# Editing a minibinder against an EpsI family protein

The target was an EpsI family protein from Novosphingobium, possibly a single domain of it.

Target sequence: MSSAINRRHMLMGGLLTVGAGMGFWRQPVAARPLWTQKPLAQLAPNRFAGWTGSTEEAEMVLPSSDEREGSPYDAQLARVYRRPGAHDVLMVVAVTQRQSGSLRVHQPEVCYPAAGYRITAMREVMLDLERRVAARFLTAECEGRIEQILYWIRIGAEFATSASRAQWLIMQGALEGTIPDGMLARFSVVGADPDMALTQLMQFTTELVGAAGPAGRSLLVMG

Starting 64-residue minibinder: SEAARRRREFVLSILAPFAPLIANLIANGDLKEAREIAEEGRPVFLKQEQGRPEALAYFAIVLN

Folding the sequences together gives this model.
Amino acid sequence: MSSAINRRHMLMGGLLTVGAGMGFWRQPVAARPLWTQKPLAQLAPNRFAGWTGSTEEAEMVLPSSDEREGSPYDAQLARVYRRPGAHDVLMVVAVTQRQSGSLRVHQPEVCYPAAGYRITAMREVMLDLERRVAARFLTAECEGRIEQILYWIRIGAEFATSASRAQWLIMQGALEGTIPDGMLARFSVVGADPDMALTQLMQFTTELVGAAGPAGRSLLVMG
Amino acid sequence: SEAARRRREFVLSILAPFAPLIANLIANGDLKEAREIAEEGRPVFLKQEQGRPEALAYFAIVLN
């Protein structure tokens, strides 16, 4: 009991202290990764490996915007990619510079149930996207519609498969003087058998990252 | 020293959510993740806190 109260009092006292040791007032600085220099639409390749992306088709589902809900620190991009002979891929990339929790609305375990889907399968997978990326693959179902979703969350230079891990990474960054940026990337197909979908999505994400320039790789995998 | 005290207070303000984070993982049944994060945090707290009672209590619960 007393330890929780003591921590709150110490935090309140620290906030009110003036006088000015640089250490008391040295708050972590938000990271300035390469992706902040360009709109997200210029960072994700629109055409690569036979894929062609369309933001207009995706905006019927999730509008792309650097202005979302009045937050200048958040941005998102949605595209539908098409390639002859392959299932269409819906891409959603969301970023934040202030770790406000805005990425969670894009996390499939949150947004799909909110839209009426039931998550019927989930597993963790490791991707090789020029570096090792911890990701999740899920199946979501709603009244005959089946979606297969591959996604990962990047916090600074690290990856998290849970909100608690992400929060811990943010705290560690703050101790080192930098509030890390956050990025969630998810990729989905409709219908497909789960194993075929995972294979296609792993290939798609490999090709996407391979085609990205330095800022796009910084956005997606900090690579 | 004054600099050391200021550094400790800064670290404590950054780490204040750590105990609630561990408690939430335990309450949700995510015991493996709770242990993993607690183990990662233990040396940080021991280095900065010199074994403060509230930090030790949380680690004793999670690690035992």

The site centred on a helical stretch of the target, S164 to L175. Binder helix 1 lay against its largely hydrophobic W168, M171, A174 and L175, while helix 2 met target S162, S164, R165 and W168. All structures and changes in binding here were computed, not measured.

## Helix 1 and the hydrophobic face

Trial 1 made R6G/L21H. Binder R6 had grazed target G21, and binder L21 had rested against target S164 and Q167. The variant looked like a far worse binder than the baseline in the prediction. No reliable pose emerged. Glycine may have loosened the helix, or histidine may have fitted the leucine's place poorly.

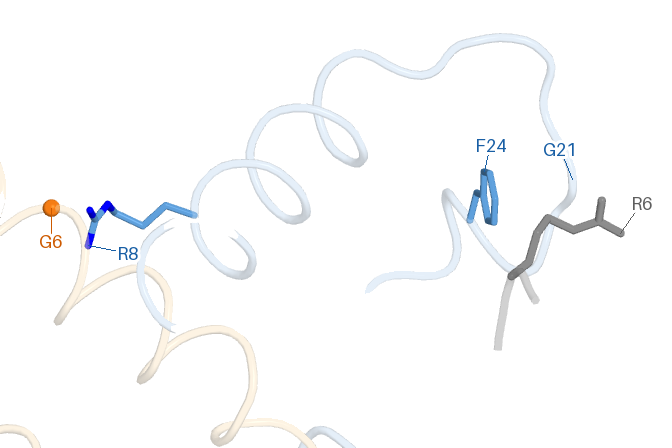
R6G laid onto the earlier pose, with the old side chain gray, the new residue orange, and target R8, G21 and F24 blue. Here and below, any dashes link polar atoms that lie close in one sampled model; some don't hold up in repeat predictions, and the text doesn't count them.

Trial 2 made R6K/F18M, replacing the same arginine and a ring that contacted target W168 and M171. Once these edits were introduced, the predicted interaction weakened sharply. The binder could not be placed confidently, perhaps for want of aromatic packing, though neither edit was isolated.

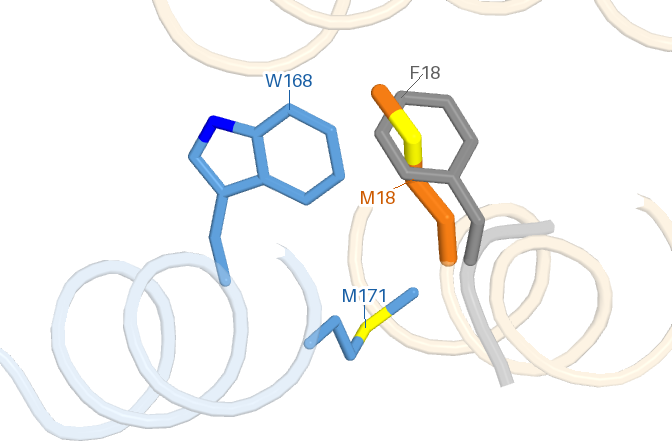
F18M laid onto the earlier pose, with target W168 and M171.

Trial 3 made I14Y/I37M. Binder I14 had touched target M171, A174 and L175, and binder I37 had touched target S164, R165 and W168. With both edits present, modelled binding appeared greatly diminished. The pose was uncertain. Either the bulkier tyrosine or the longer methionine could have upset a close fit.

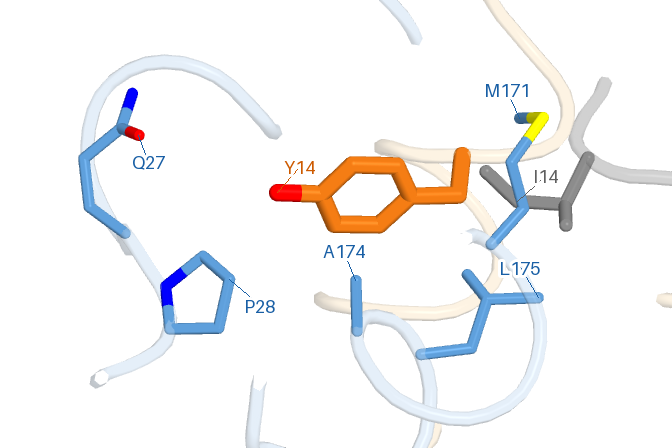
I14Y with target P28, M171, A174 and L175.

Trial 4 made L15I, at a leucine lying against target L175. Given this edit, predicted binding dropped steeply. No dependable pose remained. Isoleucine branches nearer the backbone, which may have disturbed the helix or its packing despite similar hydrophobicity.

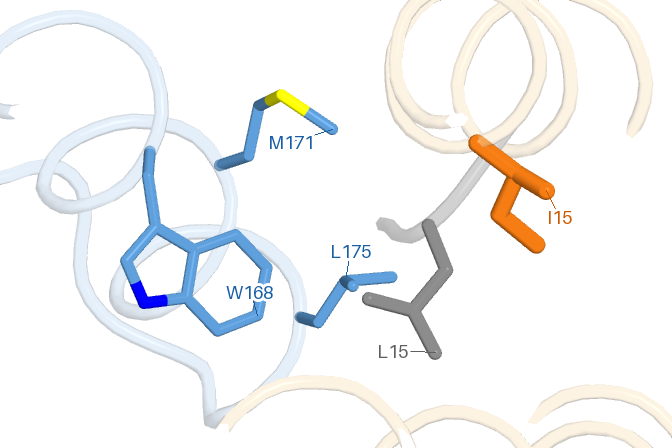
L15I with target W168, M171 and L175.

Trial 5 made S13E/I14T. Binder S13 had no lasting target contact, while I14 met target M171, A174 and L175. Computationally, the variant bound favorably compared with the baseline, and both edits were carried forward. In a shifted pose, binder T14 kept target M171 and L175, and binder F10 gained target A174 and L175. The smaller threonine may have made room for that ring, but its effect could not be separated from that of S13E.

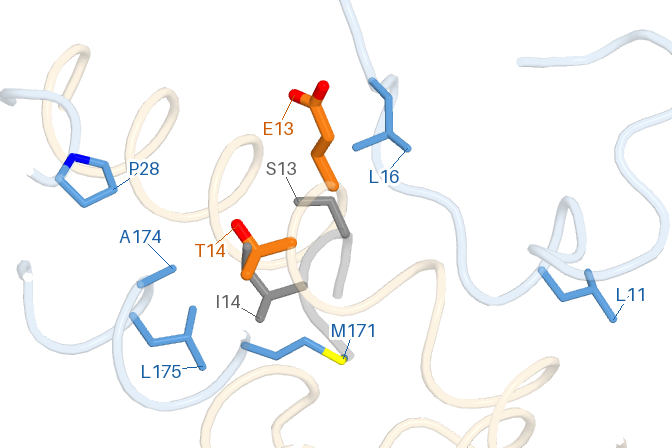
S13E/I14T with target L16, P28, M171, A174 and L175.

Trial 6 made L12V/L21I. Binder L12 had no regular partner, and L21 now lay against target S164, Q167 and W168. With these swapped in, the design ended up a much weaker predicted binder. Its placement was unresolved. Both new side chains branch near the backbone and may have suited helix 1 less well than leucine.

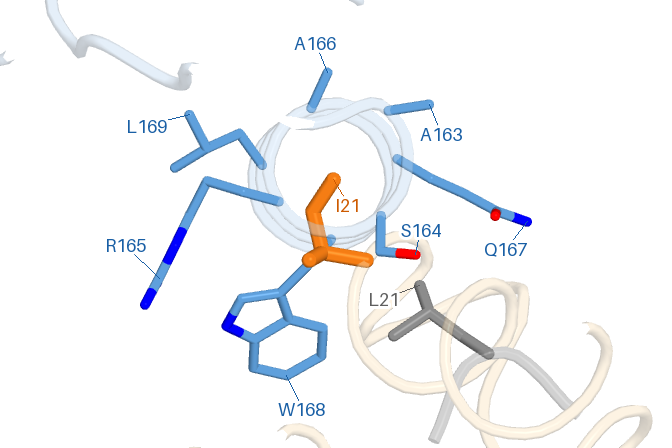
L21I laid onto the earlier pose, with target S164, Q167 and W168.

Trial 7 made P17R, at a proline touching target M171. The variant looked like a better binder in the prediction and became the baseline. Binder R17 only brushed target M171, but the pose shifted. Binder V44 gained target Q172 and L175, and binder F45 gained target W168, while binder V11 and L15 lost target L175. Removing proline may have relaxed helix 1 and let helix 2 engage more fully.

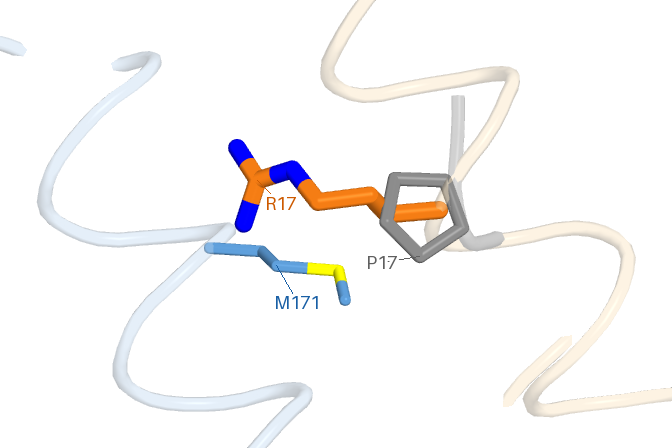
P17R with target M171, the old binder laid onto the new pose.

## The N-terminal end of helix 1

Trial 8 made E2M, at a residue without a persistent target contact. Once it was introduced, the predicted interaction persisted essentially unaltered, and the edit was not kept. Methionine found no partner either, which likely explained the indifference.

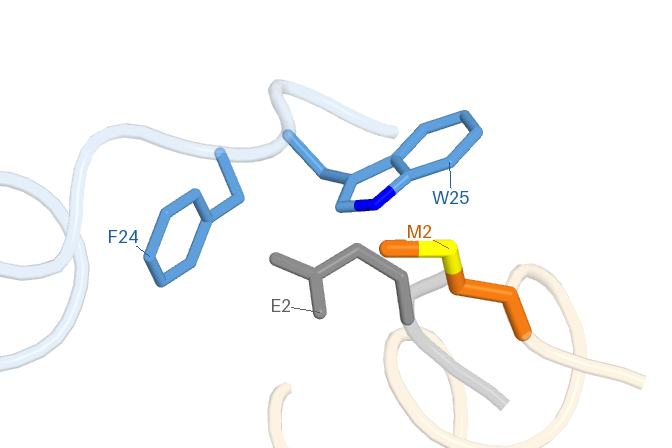
E2M with target F24 and W25.

Trial 9 made R6F/E9T. Binder R6 now hydrogen-bonded to the backbone of target F24 and leaned on target F24 and W25, while binder E9 skimmed target G19 and A20. In the presence of these edits, computed binding appeared about the same, so the baseline stayed. The pose shifted, with binder F6 on target M22 and binder T9 on target V18. The new packing may have offset the lost contacts.

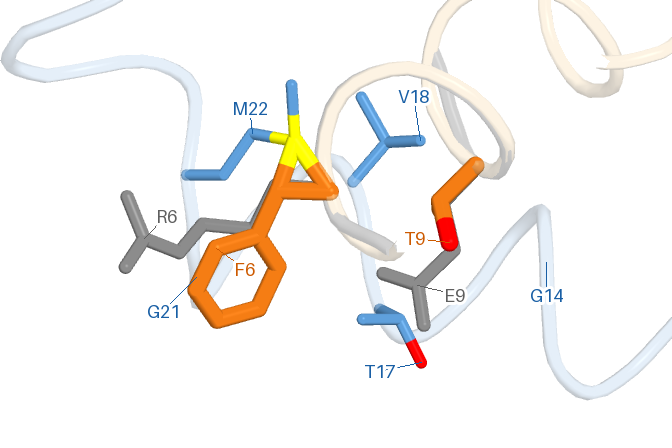
R6F/E9T with target V18, G21 and M22, the old binder laid onto the new pose.

## Around target S162 to M171

Trial 10 made F18I, at the ring contacting target W168 and M171. Given this edit, predicted binding fell sharply. No trustworthy pose was found. Together with trial 2, this suggested that the site preferred a broad aromatic surface to an aliphatic one.

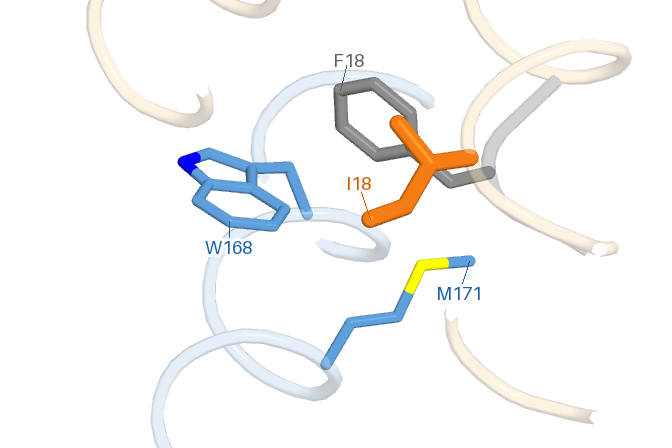
F18I laid onto the earlier pose, with target W168 and M171.

Trial 11 made E9F/E40F. Binder E9 had lightly touched target G19 and A20. Binder E40 had formed a salt bridge with target R165, plus a hydrogen bond and packing with target W168. Computationally, the variant bound very unfavorably compared with the baseline. It had no clear pose. Phenylalanine cannot replace the polar bonds of E40, a plausible cause, although E9F may have contributed.

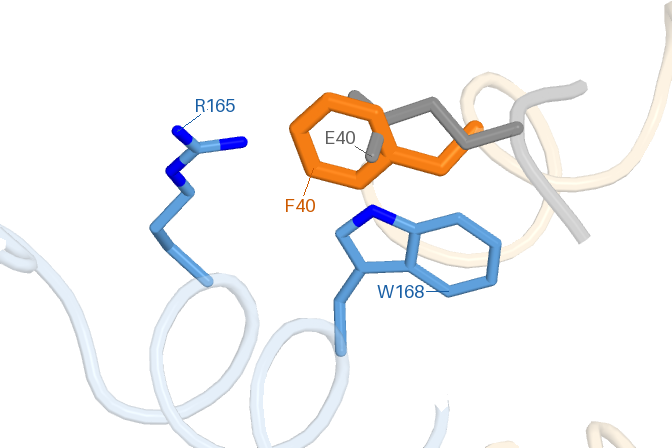
E40F with target R165 and W168.

Trial 12 made E33L/I61T. Binder E33 had hydrogen-bonded to target S162, and binder I61, in helix 3, had rested on target R8. With these swapped in, the design ended up a far weaker predicted binder. The pose shifted, and neither new residue held a target contact. Losing the hydrogen bond, the packing or both probably mattered.

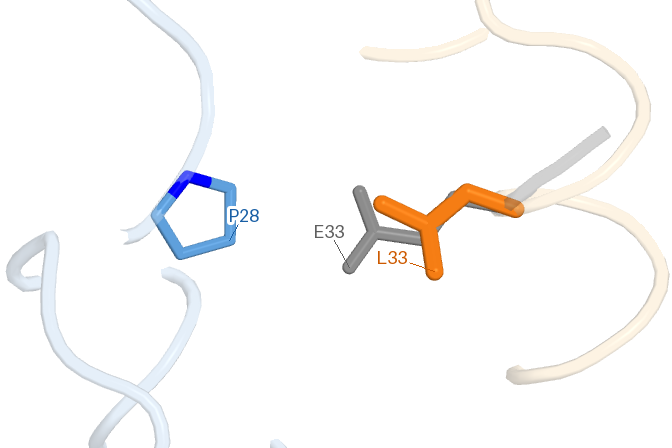
E33L with target P28, the old binder laid onto the new pose.

Trial 13 made R17E/G41N, at residues that had only grazed target M171 and W168, respectively. The variant looked like a much worse binder than the baseline in the prediction. No pose was convincing, and those faint contacts explained little. The charge reversal or crowding by asparagine could have been responsible.

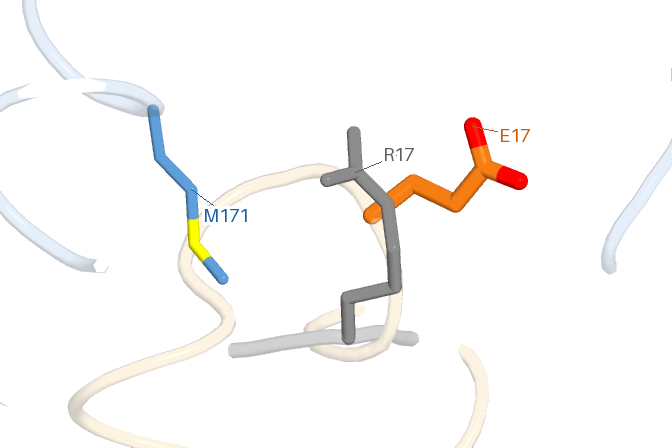
R17E laid onto the earlier pose, with target M171.

Trial 14 made L25E, at a leucine resting on target S164. Once it was introduced, the modelled interaction weakened greatly. The binder had no reliable placement. Although serine is polar, partly burying a charge beside it may have been costly.

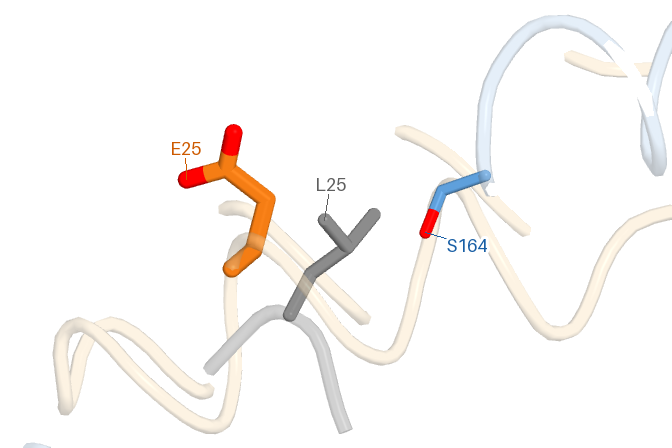
L25E laid onto the earlier pose, with target S164.

## The margins of helix 1

Trial 15 made E2R/A27I, at two residues lacking stable target contacts. In their presence, predicted binding appeared severely diminished. The binder took a different pose, with its I27 on target M171 and its R2 still unengaged. The added hydrophobic side chain may have encouraged a poorer arrangement, though it was not tested alone.

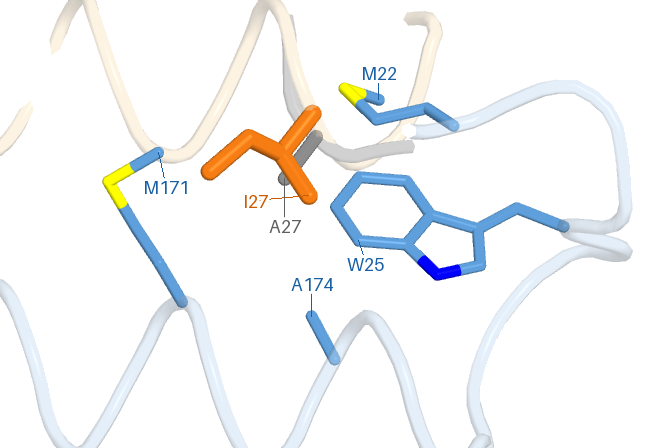
A27I with target M22, W25, M171 and A174, the old binder laid onto the new pose.

Trial 16 made L12Y, at a leucine with no consistent target partner. Given this edit, predicted binding stayed roughly level, and the baseline was retained. Tyrosine also made no lasting contact, so its ring apparently added little.

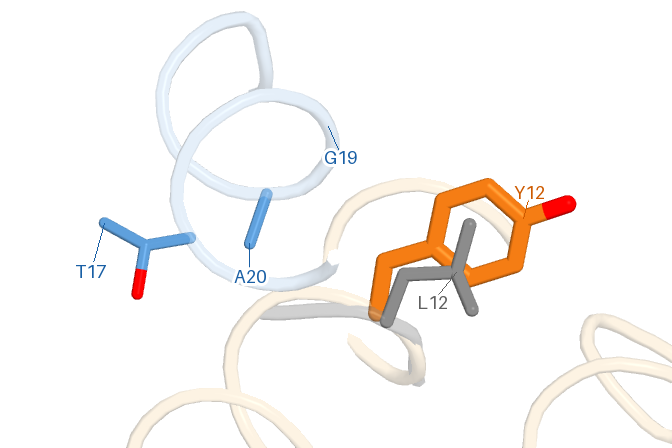
L12Y with target T17, G19 and A20.

## The whole interface

The best design carried S13E/I14T/P17R and was predicted to bind far better than the start, with a confidently modelled interface.

Final sequence: SEAARRRREFVLETLARFAPLIANLIANGDLKEAREIAEEGRPVFLKQEQGRPEALAYFAIVLN

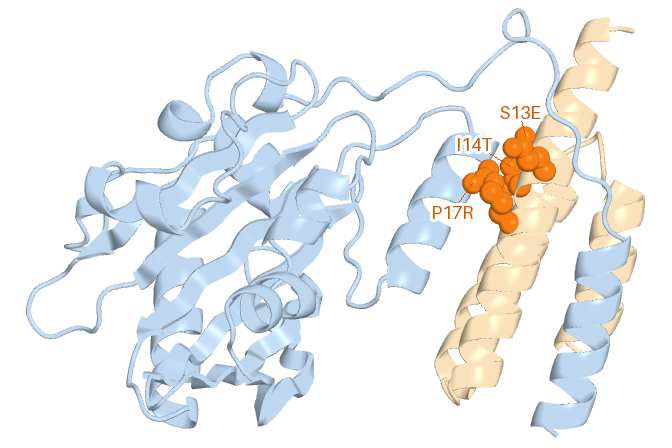
The final complex, with the target pale blue, the binder pale orange and the S13E/I14T/P17R side chains as orange spheres.

The predictions favored hydrophobic cover over target W168, M171 and L175, supplied by binder F10, F18, I37, V44 and F45. Single edits supported an aromatic ring at binder position 18, leucine at 15 and 25, and arginine over proline at 17. Paired edits suggested, less firmly, a small side chain at 14 and leucine at 21.

The favored design also kept glutamates at binder positions 33, 36 and 40 for polar bonds to target S162, R165 and W168, although 36 was never edited. Binder positions 2, 6, 9 and 12 accepted some replacements without gain. The predictions argued against branching near the backbone at 15, 18 and possibly 21, against negative charge at 25 and, more tentatively, against hydrophobic replacements for the helix 2 glutamates.